The target is the RCK C-terminal domain of sodium/sulfate cotransporter 1 from Chlamydomonas reinhardtii.

Target sequence: LPGNSSRYAKDLLLAVRVLPSSSVVKKKLKDSGLLQQNGFDVTAIYRNGQLIKISDPSIVLDGGDILYVSGELDVVEFVGEEYGL

Starting binder sequence: DVEWVEKIVKVQEKNGLDSFYLMRASLDDEDGKTVELRLYDRDGNEIVAVEVDLDTLEILSVSRFPR

A model of the two together, with the target as the first chain:
């Protein structure tokens, strides 16, 4: 079982879409709970043809946003299930 | 890393790769020459896989799967 962080272990980057039904829609990123999830490090948001760098966690999340995340697949899948991403 | 995100977004925009719920970007080769983008729907089905040359950011191959 490859649990090693070498050539088999980790994705470089993950992206996940915020579904319109998500509990995080219309919340500020800092209020969404997402930033408290270990291993779910939001790097940027893609919205309406524009990449929004995370410099201010007061940005309000919209349905349809794509979150670019540094983390492991199992963490992203878990967070997606919990928050309806 | 924002620089990686910017590169991946350029590839996605150029090739119309924005219809997904989950994407994975990973190194595809032991010497780090290519990256693979795997796109999934909300149900966990792989819908597109793309190999990208890290030097040129050009698509080397595209596989599309039935949704």
């Amino acid at each position: 079982l490859p649990g090693n962080s070498s050539r088999y272990a980790k994705d470089l980057l993950l992206a996940v879409r915020v579904l319109p039904s998500s509990s995080v829609v219309k919340k500020k990123l800092k209020d969404s709970g997402l930033l408290q999830q270990n291993g779910f490090d939001v790097t940027a948001i893609y919205r309406n043809g524009q990449l929004i760098k995370i410099s201010d966690p007061s940005i309000v999340l919209d349905g349809g946003d794509i979150l670019y995340v540094s983390g492991e697949l199992d963490v992203v899948e878990f967070v997606g299930e919990e928050y309806g991403l | 890393d924002v620089e990686w995100v910017e590169k991946i977004v350029k590839v996605q925009e150029k090739n119309g790769l924005d219809s997904f719920y989950l994407m994975r970007a990973s190194l595809d080769d032991e010497d780090g020459k290519t990256v693979e983008l795997r796109l999934y729907d909300r149900d966990g089905n792989e819908i597109v896989a793309v190999e990208v040359d890290l030097d040129t950011l050009e698509i080397l191959s595209v596989s599309r799967f039935p949704r």

All the structures and binding effects described here are computed predictions, not measurements.

What happens with E13W, in the binder's first helix, where the glutamate rests against target Y46 and hydrogen bonds to it? Predicted binding is greatly reduced, and the binder can no longer be placed reliably. That leaves no contacts to interpret, but tryptophan may be too bulky for this polar spot.

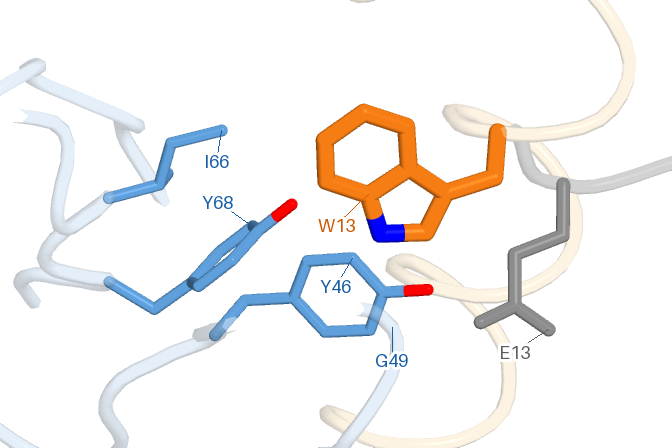
E13W, with the old side chain gray, the new one orange and target Y46, G49, I66 and Y68 blue. Dashes in these pictures mark polar contacts in a single prediction; the text follows the consensus of the predictions, so the two can differ.

How do W4Y, R24E and D29E fare together? Binder W4 touches target L12; R24, on the first strand, meets target L14 and L73 and pairs with D11; loop residue D29 has no stable partner. Predicted binding is essentially unchanged. Y4 shifts to target L13, E24 keeps L14, and E29 touches A9 and bonds backbone to backbone with R7. Either the lost salt bridge matters little or the new contacts offset it.

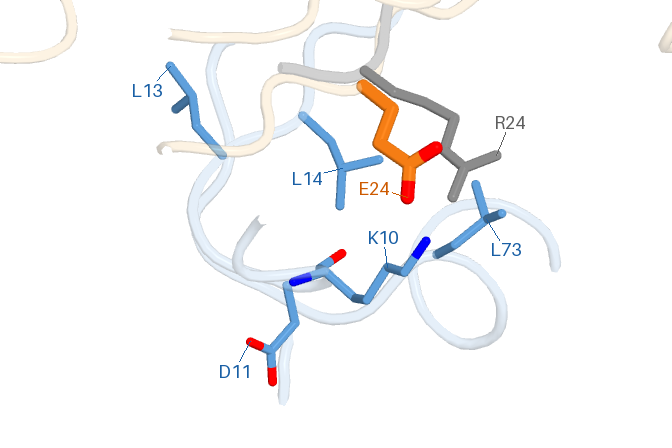
R24E beside target K10, D11, L13, L14 and L73.

What about V5I, at a helix position nestled among target L13, T43, L51 and Y68? The design ranks about level with the start. Isoleucine meets the same residues, suggesting that this mostly hydrophobic patch accepts an extra carbon without rewarding it.

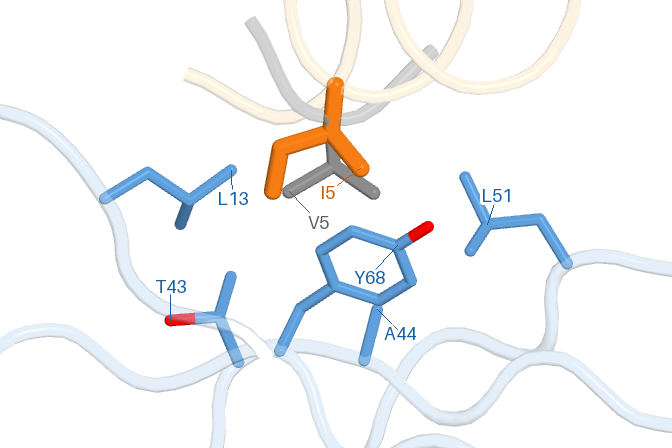
V5I among target L13, T43, A44, L51 and Y68.

And V5Y, in that same patch? Predicted affinity falls. Tyrosine keeps the valine's partners, adds target A44 and hydrogen bonds to T43, but binder E13 loses its hold on target Y46. The large ring probably nudges the helix out of position.

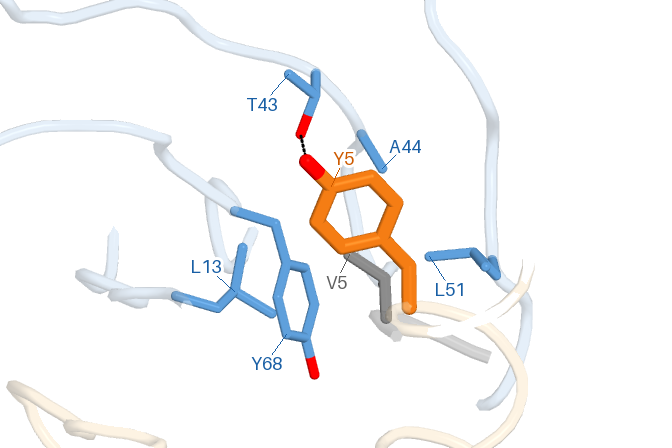
V5Y among target L13, T43, A44, L51 and Y68.

What follows from combining F20M, M23W and R24M? Binder F20, in a loop, covers target A15 and I66; on the adjoining strand, M23 lies against A15, and R24 meets D11, L14 and L73. The design is predicted to bind far worse, with no dependable bound arrangement. Crowding by tryptophan is plausible, but no single change can be blamed.

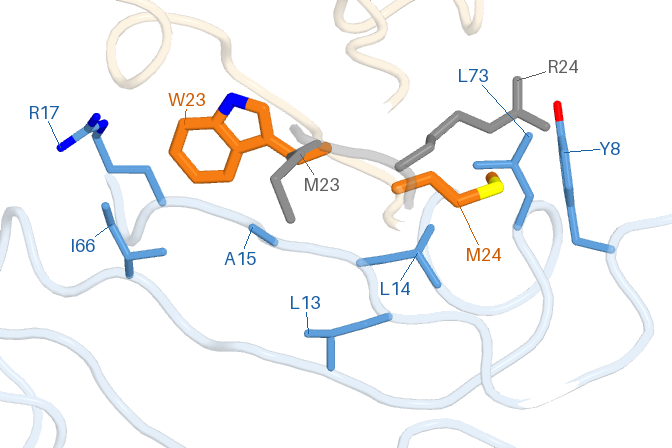
R24M and M23W with target Y8, L13, L14, A15, R17, I66 and L73.

What does M23Y do alone, given that the methionine both touches target A15 and shares a backbone hydrogen bond with it? Predicted affinity falls sharply. Tyrosine keeps that bond and reaches target L13 and I66, yet the binder shifts and its V5 leaves target L13 and T43. A rigid ring apparently cannot fit where flexible methionine does.

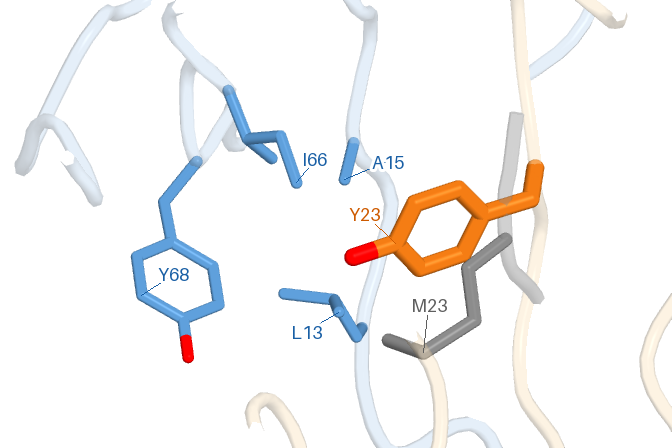
M23Y near target L13, A15, I66 and Y68.

Where do V5I, V9I and S63R lead? Binder V5 occupies its hydrophobic patch, its helix neighbour V9 contacts target Y46, L51 and Y68, and S63, on the fourth strand, has no regular partner. Predicted affinity holds about steady. I5 keeps its contacts, I9 loses target L51, and R63 remains unengaged. Binder D28 gains a salt bridge to target R7 while E6 loses one to K53, perhaps an even trade.

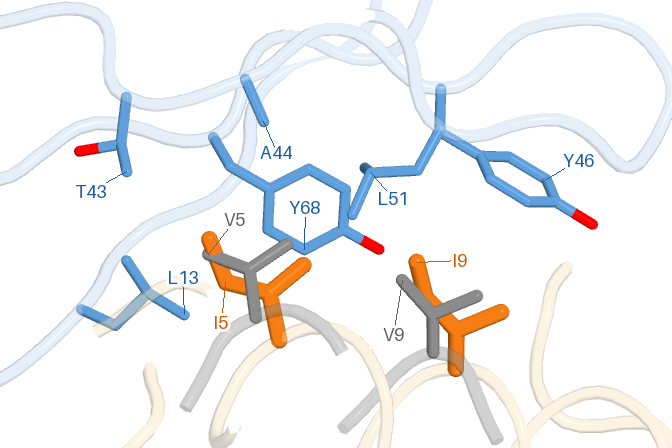
V5I and V9I facing target L13, T43, A44, Y46, L51 and Y68.

What of V2S, R24Y and A25I? Binder V2, in the helix, touches target K53, R24 pairs with D11, and strand residue A25 sits against L13, bonding to the backbone of L12 and L13. The design ranks much lower. S2 only grazes target K53, Y24 spreads over L1, L12, L14 and L73, and I25 reaches Y68 but loses the L12 bond. Added bulk may disturb the strand pairing, though the changes cannot be separated.

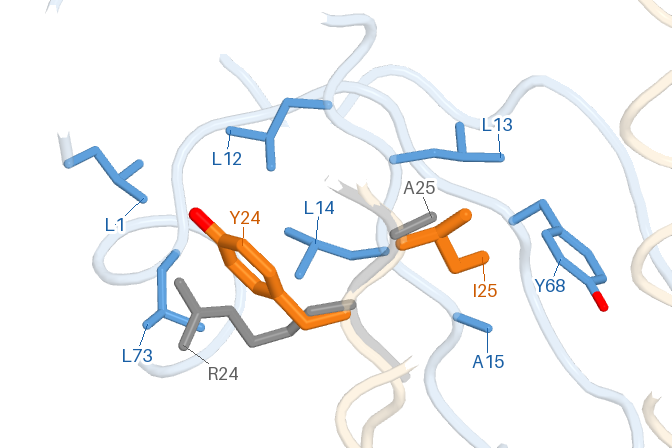
R24Y and A25I with target L1, L12, L13, L14, A15, Y68 and L73.

How does Y21H fare, on the first strand, where tyrosine touches target L19 and pairs with the backbone of R17? Predicted binding is slightly improved, and this design replaces the start as the incumbent. Histidine keeps both interactions, touches target V16 and hydrogen bonds to the backbone of L85. A smaller polar side chain may suit this site.

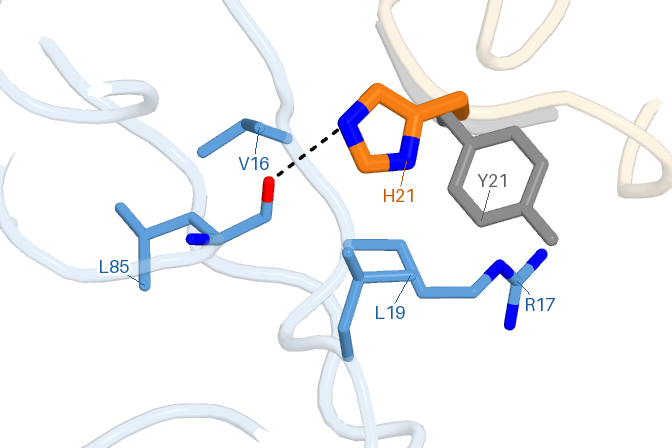
Y21H beside target V16, R17, L19 and L85.

With H21 in place, what does M23F do opposite target A15? It is predicted to weaken binding. Phenylalanine retains A15 and adds target Y68, but binder F20 and A25 lose their packing against target A15 and L13, respectively. As with tyrosine, the ring seems to displace its neighbours.

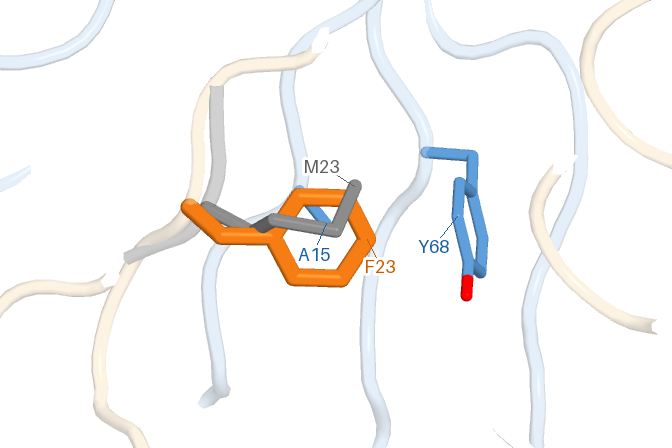
M23F with target A15 and Y68.

What comes of E36L, at a second-strand position with no lasting target contact? Predicted affinity rises, and L36 joins H21 in the incumbent. Leucine settles against target G3 and Y8, binder S26 and D28 also meet Y8, and D28 forms a salt bridge with target R7. Replacing a charge with a hydrocarbon likely gives the Y8 ring a better surface to rest on.

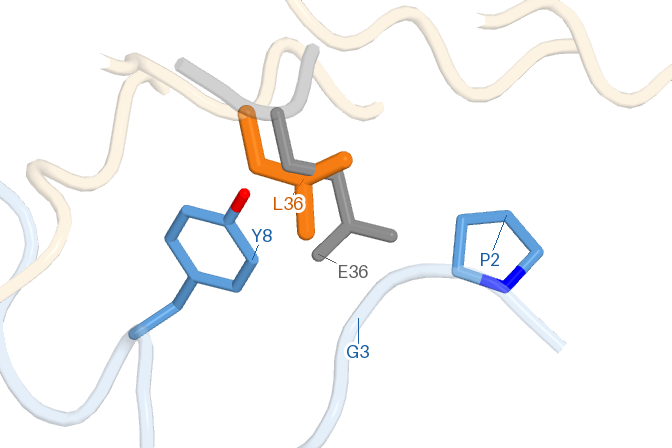
E36L near target P2, G3 and Y8.

How does the helix take E6P, which replaces a glutamate paired with target K53? Predicted binding is about the same. Proline merely brushes target L51, so the salt bridge appears dispensable. Proline often disrupts helices, but may be tolerated this close to the beginning of one.

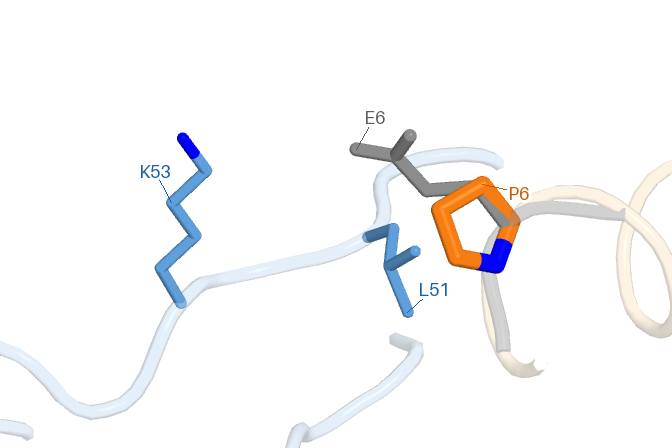
E6P beside target L51 and K53.

What about R24K, where arginine lies across target L14 and L73 and pairs with D11? The design ranks alongside the incumbent. Lysine keeps only L14, which suggests, as the design containing R24E does, that this salt bridge contributes little.

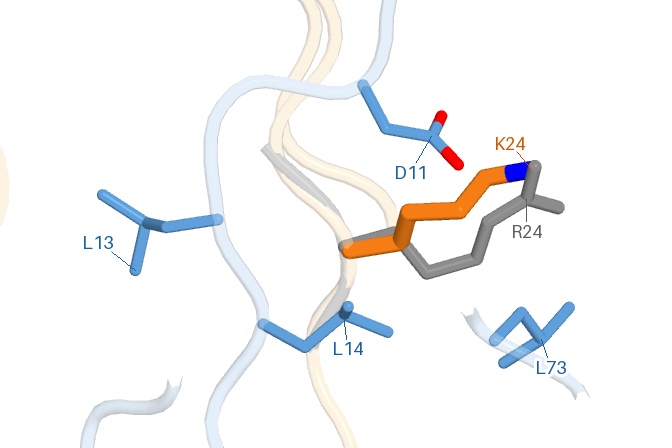
R24K with target D11, L13, L14 and L73.

What does a hydroxyl do in A25S, where alanine presses on target L13 and pairs with the backbone of L12 and L13? Predicted binding is slightly reduced. Serine preserves the pairing and adds a hydrogen bond to the L13 backbone, but gives up the packing. A small nonpolar group seems the better neighbour for that leucine.

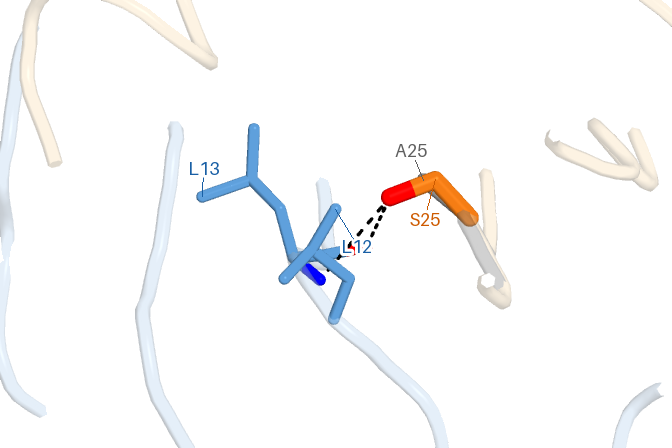
A25S opposite target L12 and L13.

And D28Y, replacing a loop aspartate that touches target Y8 and forms a salt bridge with R7? The design is predicted to bind worse. Tyrosine contacts both and hydrogen bonds to R7, but the charge pair is gone, as is the backbone bond from binder D29 to R7. The negative charge probably helps hold this target loop.

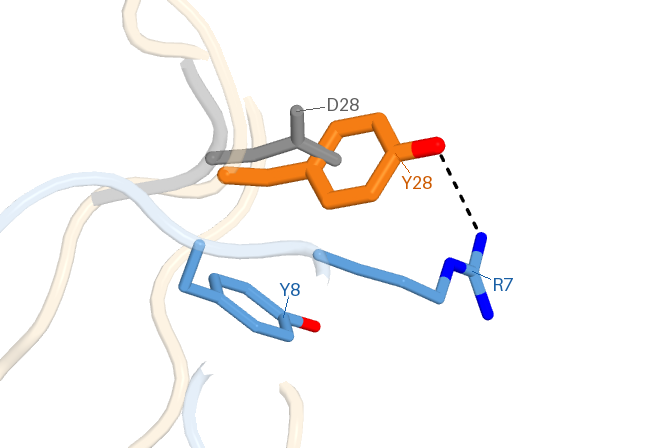
D28Y beside target R7 and Y8.

What happens with H21D, when histidine touches target L19 and bonds to the backbones of R17 and L85? Predicted affinity hardly moves, so H21 stays. Aspartate keeps only the R17 pairing, while binder R42 takes up a bond to L85. That may compensate, or the histidine's own bond may be worth little.

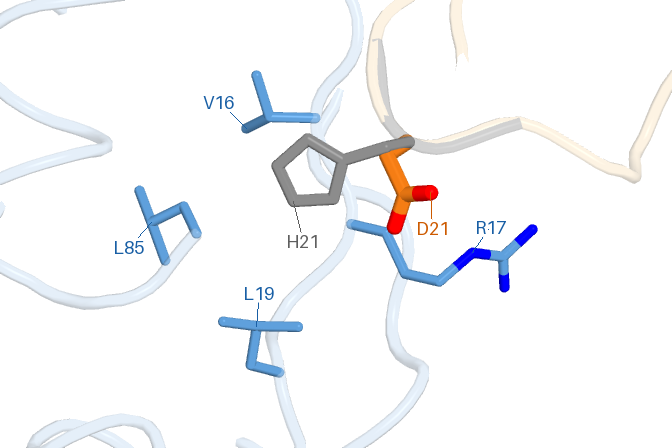
H21D near target V16, R17, L19 and L85.

How does L36V compare, shortening the side chain that meets target G3 and Y8? It ranks lower. Valine still touches Y8, but binder S26 and T34 lose that ring, and D28 loses its salt bridge to target R7. Leucine's longer reach likely supports this whole cluster.

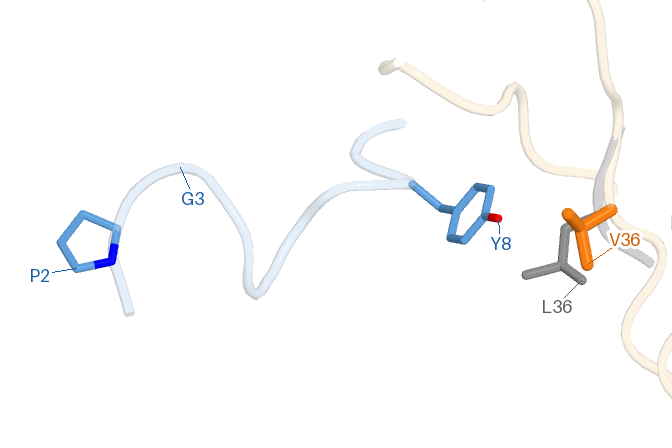
L36V with target P2, G3 and Y8.

What do V2F, W4Y and D29E do together? In the incumbent, V2 touches target K53, W4 touches L12, and D29 pairs with the backbone of R7. The combination is predicted to strengthen binding slightly, and all three changes are carried forward. F2 spans target T43, A44, L51 and K53, Y4 keeps L12, and E29 moves to K10. The phenylalanine's broader coverage is a plausible reason, but V2F is never tested alone.

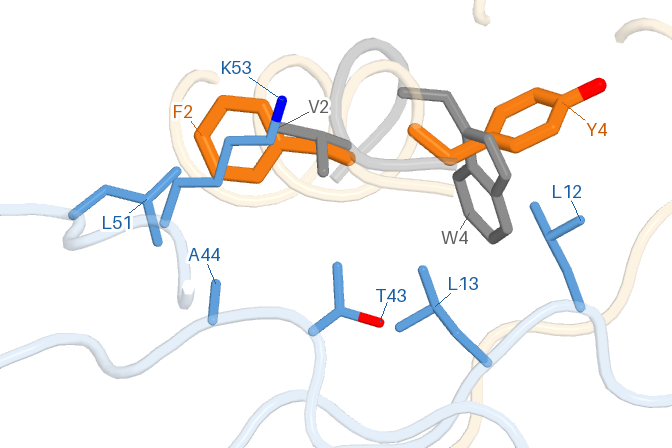
V2F and W4Y facing target L12, L13, T43, A44, L51 and K53.

With F2 nearby, what does V5I do, now that valine contacts target T43, L51 and Y68? Predicted binding is effectively unchanged, and the incumbent keeps V5. Isoleucine adds target L13 and A44 while binder F2 loses T43, so the two side chains may be competing for one surface.

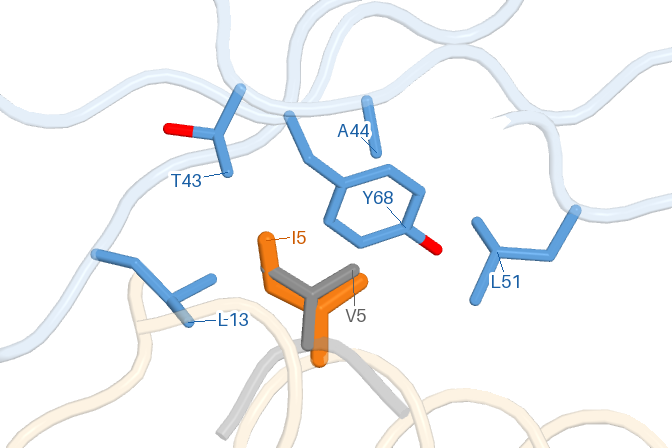
V5I against target L13, T43, A44, L51 and Y68.

The best design of the series carries V2F, W4Y, Y21H, D29E and E36L, and is predicted to bind far better than the start.

Final binder sequence: DFEYVEKIVKVQEKNGLDSFHLMRASLDEEDGKTVLLRLYDRDGNEIVAVEVDLDTLEILSVSRFPR

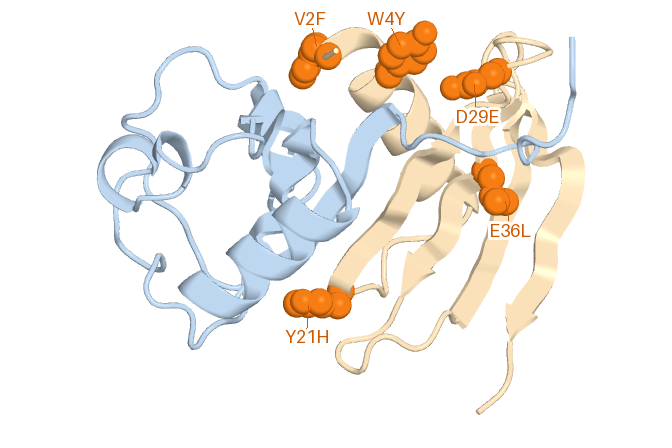
The final complex, with the target pale blue, the binder pale orange and the side chains that differ from the start as orange spheres.

What, then, does this target want? The predictions favor a binder strand whose positions 21, 23, 25 and 27 pair with the target backbone at R17, A15, L13, L12 and K10. They prefer flexible methionine at 23 and small, nonpolar alanine at 25, with histidine or aspartate at 21 and the neighbouring F20 lying over target A15 and I66.

On the binder's helix, they favor valine or isoleucine at 5 and 9 against the patch around target Y68, glutamate at 13 facing target Y46, and possibly phenylalanine at 2. Around target R7 and Y8, they favor aspartate at binder position 28 and leucine at 36. The salt bridges from binder positions 6 and 24 look optional.

The changes to avoid are aromatic rings at binder positions 5, 13, 23 and 28, a shorter side chain at 36 and, more mildly, serine at 25. Several of those rings touch more of the target themselves, yet predicted affinity falls as other binder residues lose their contacts.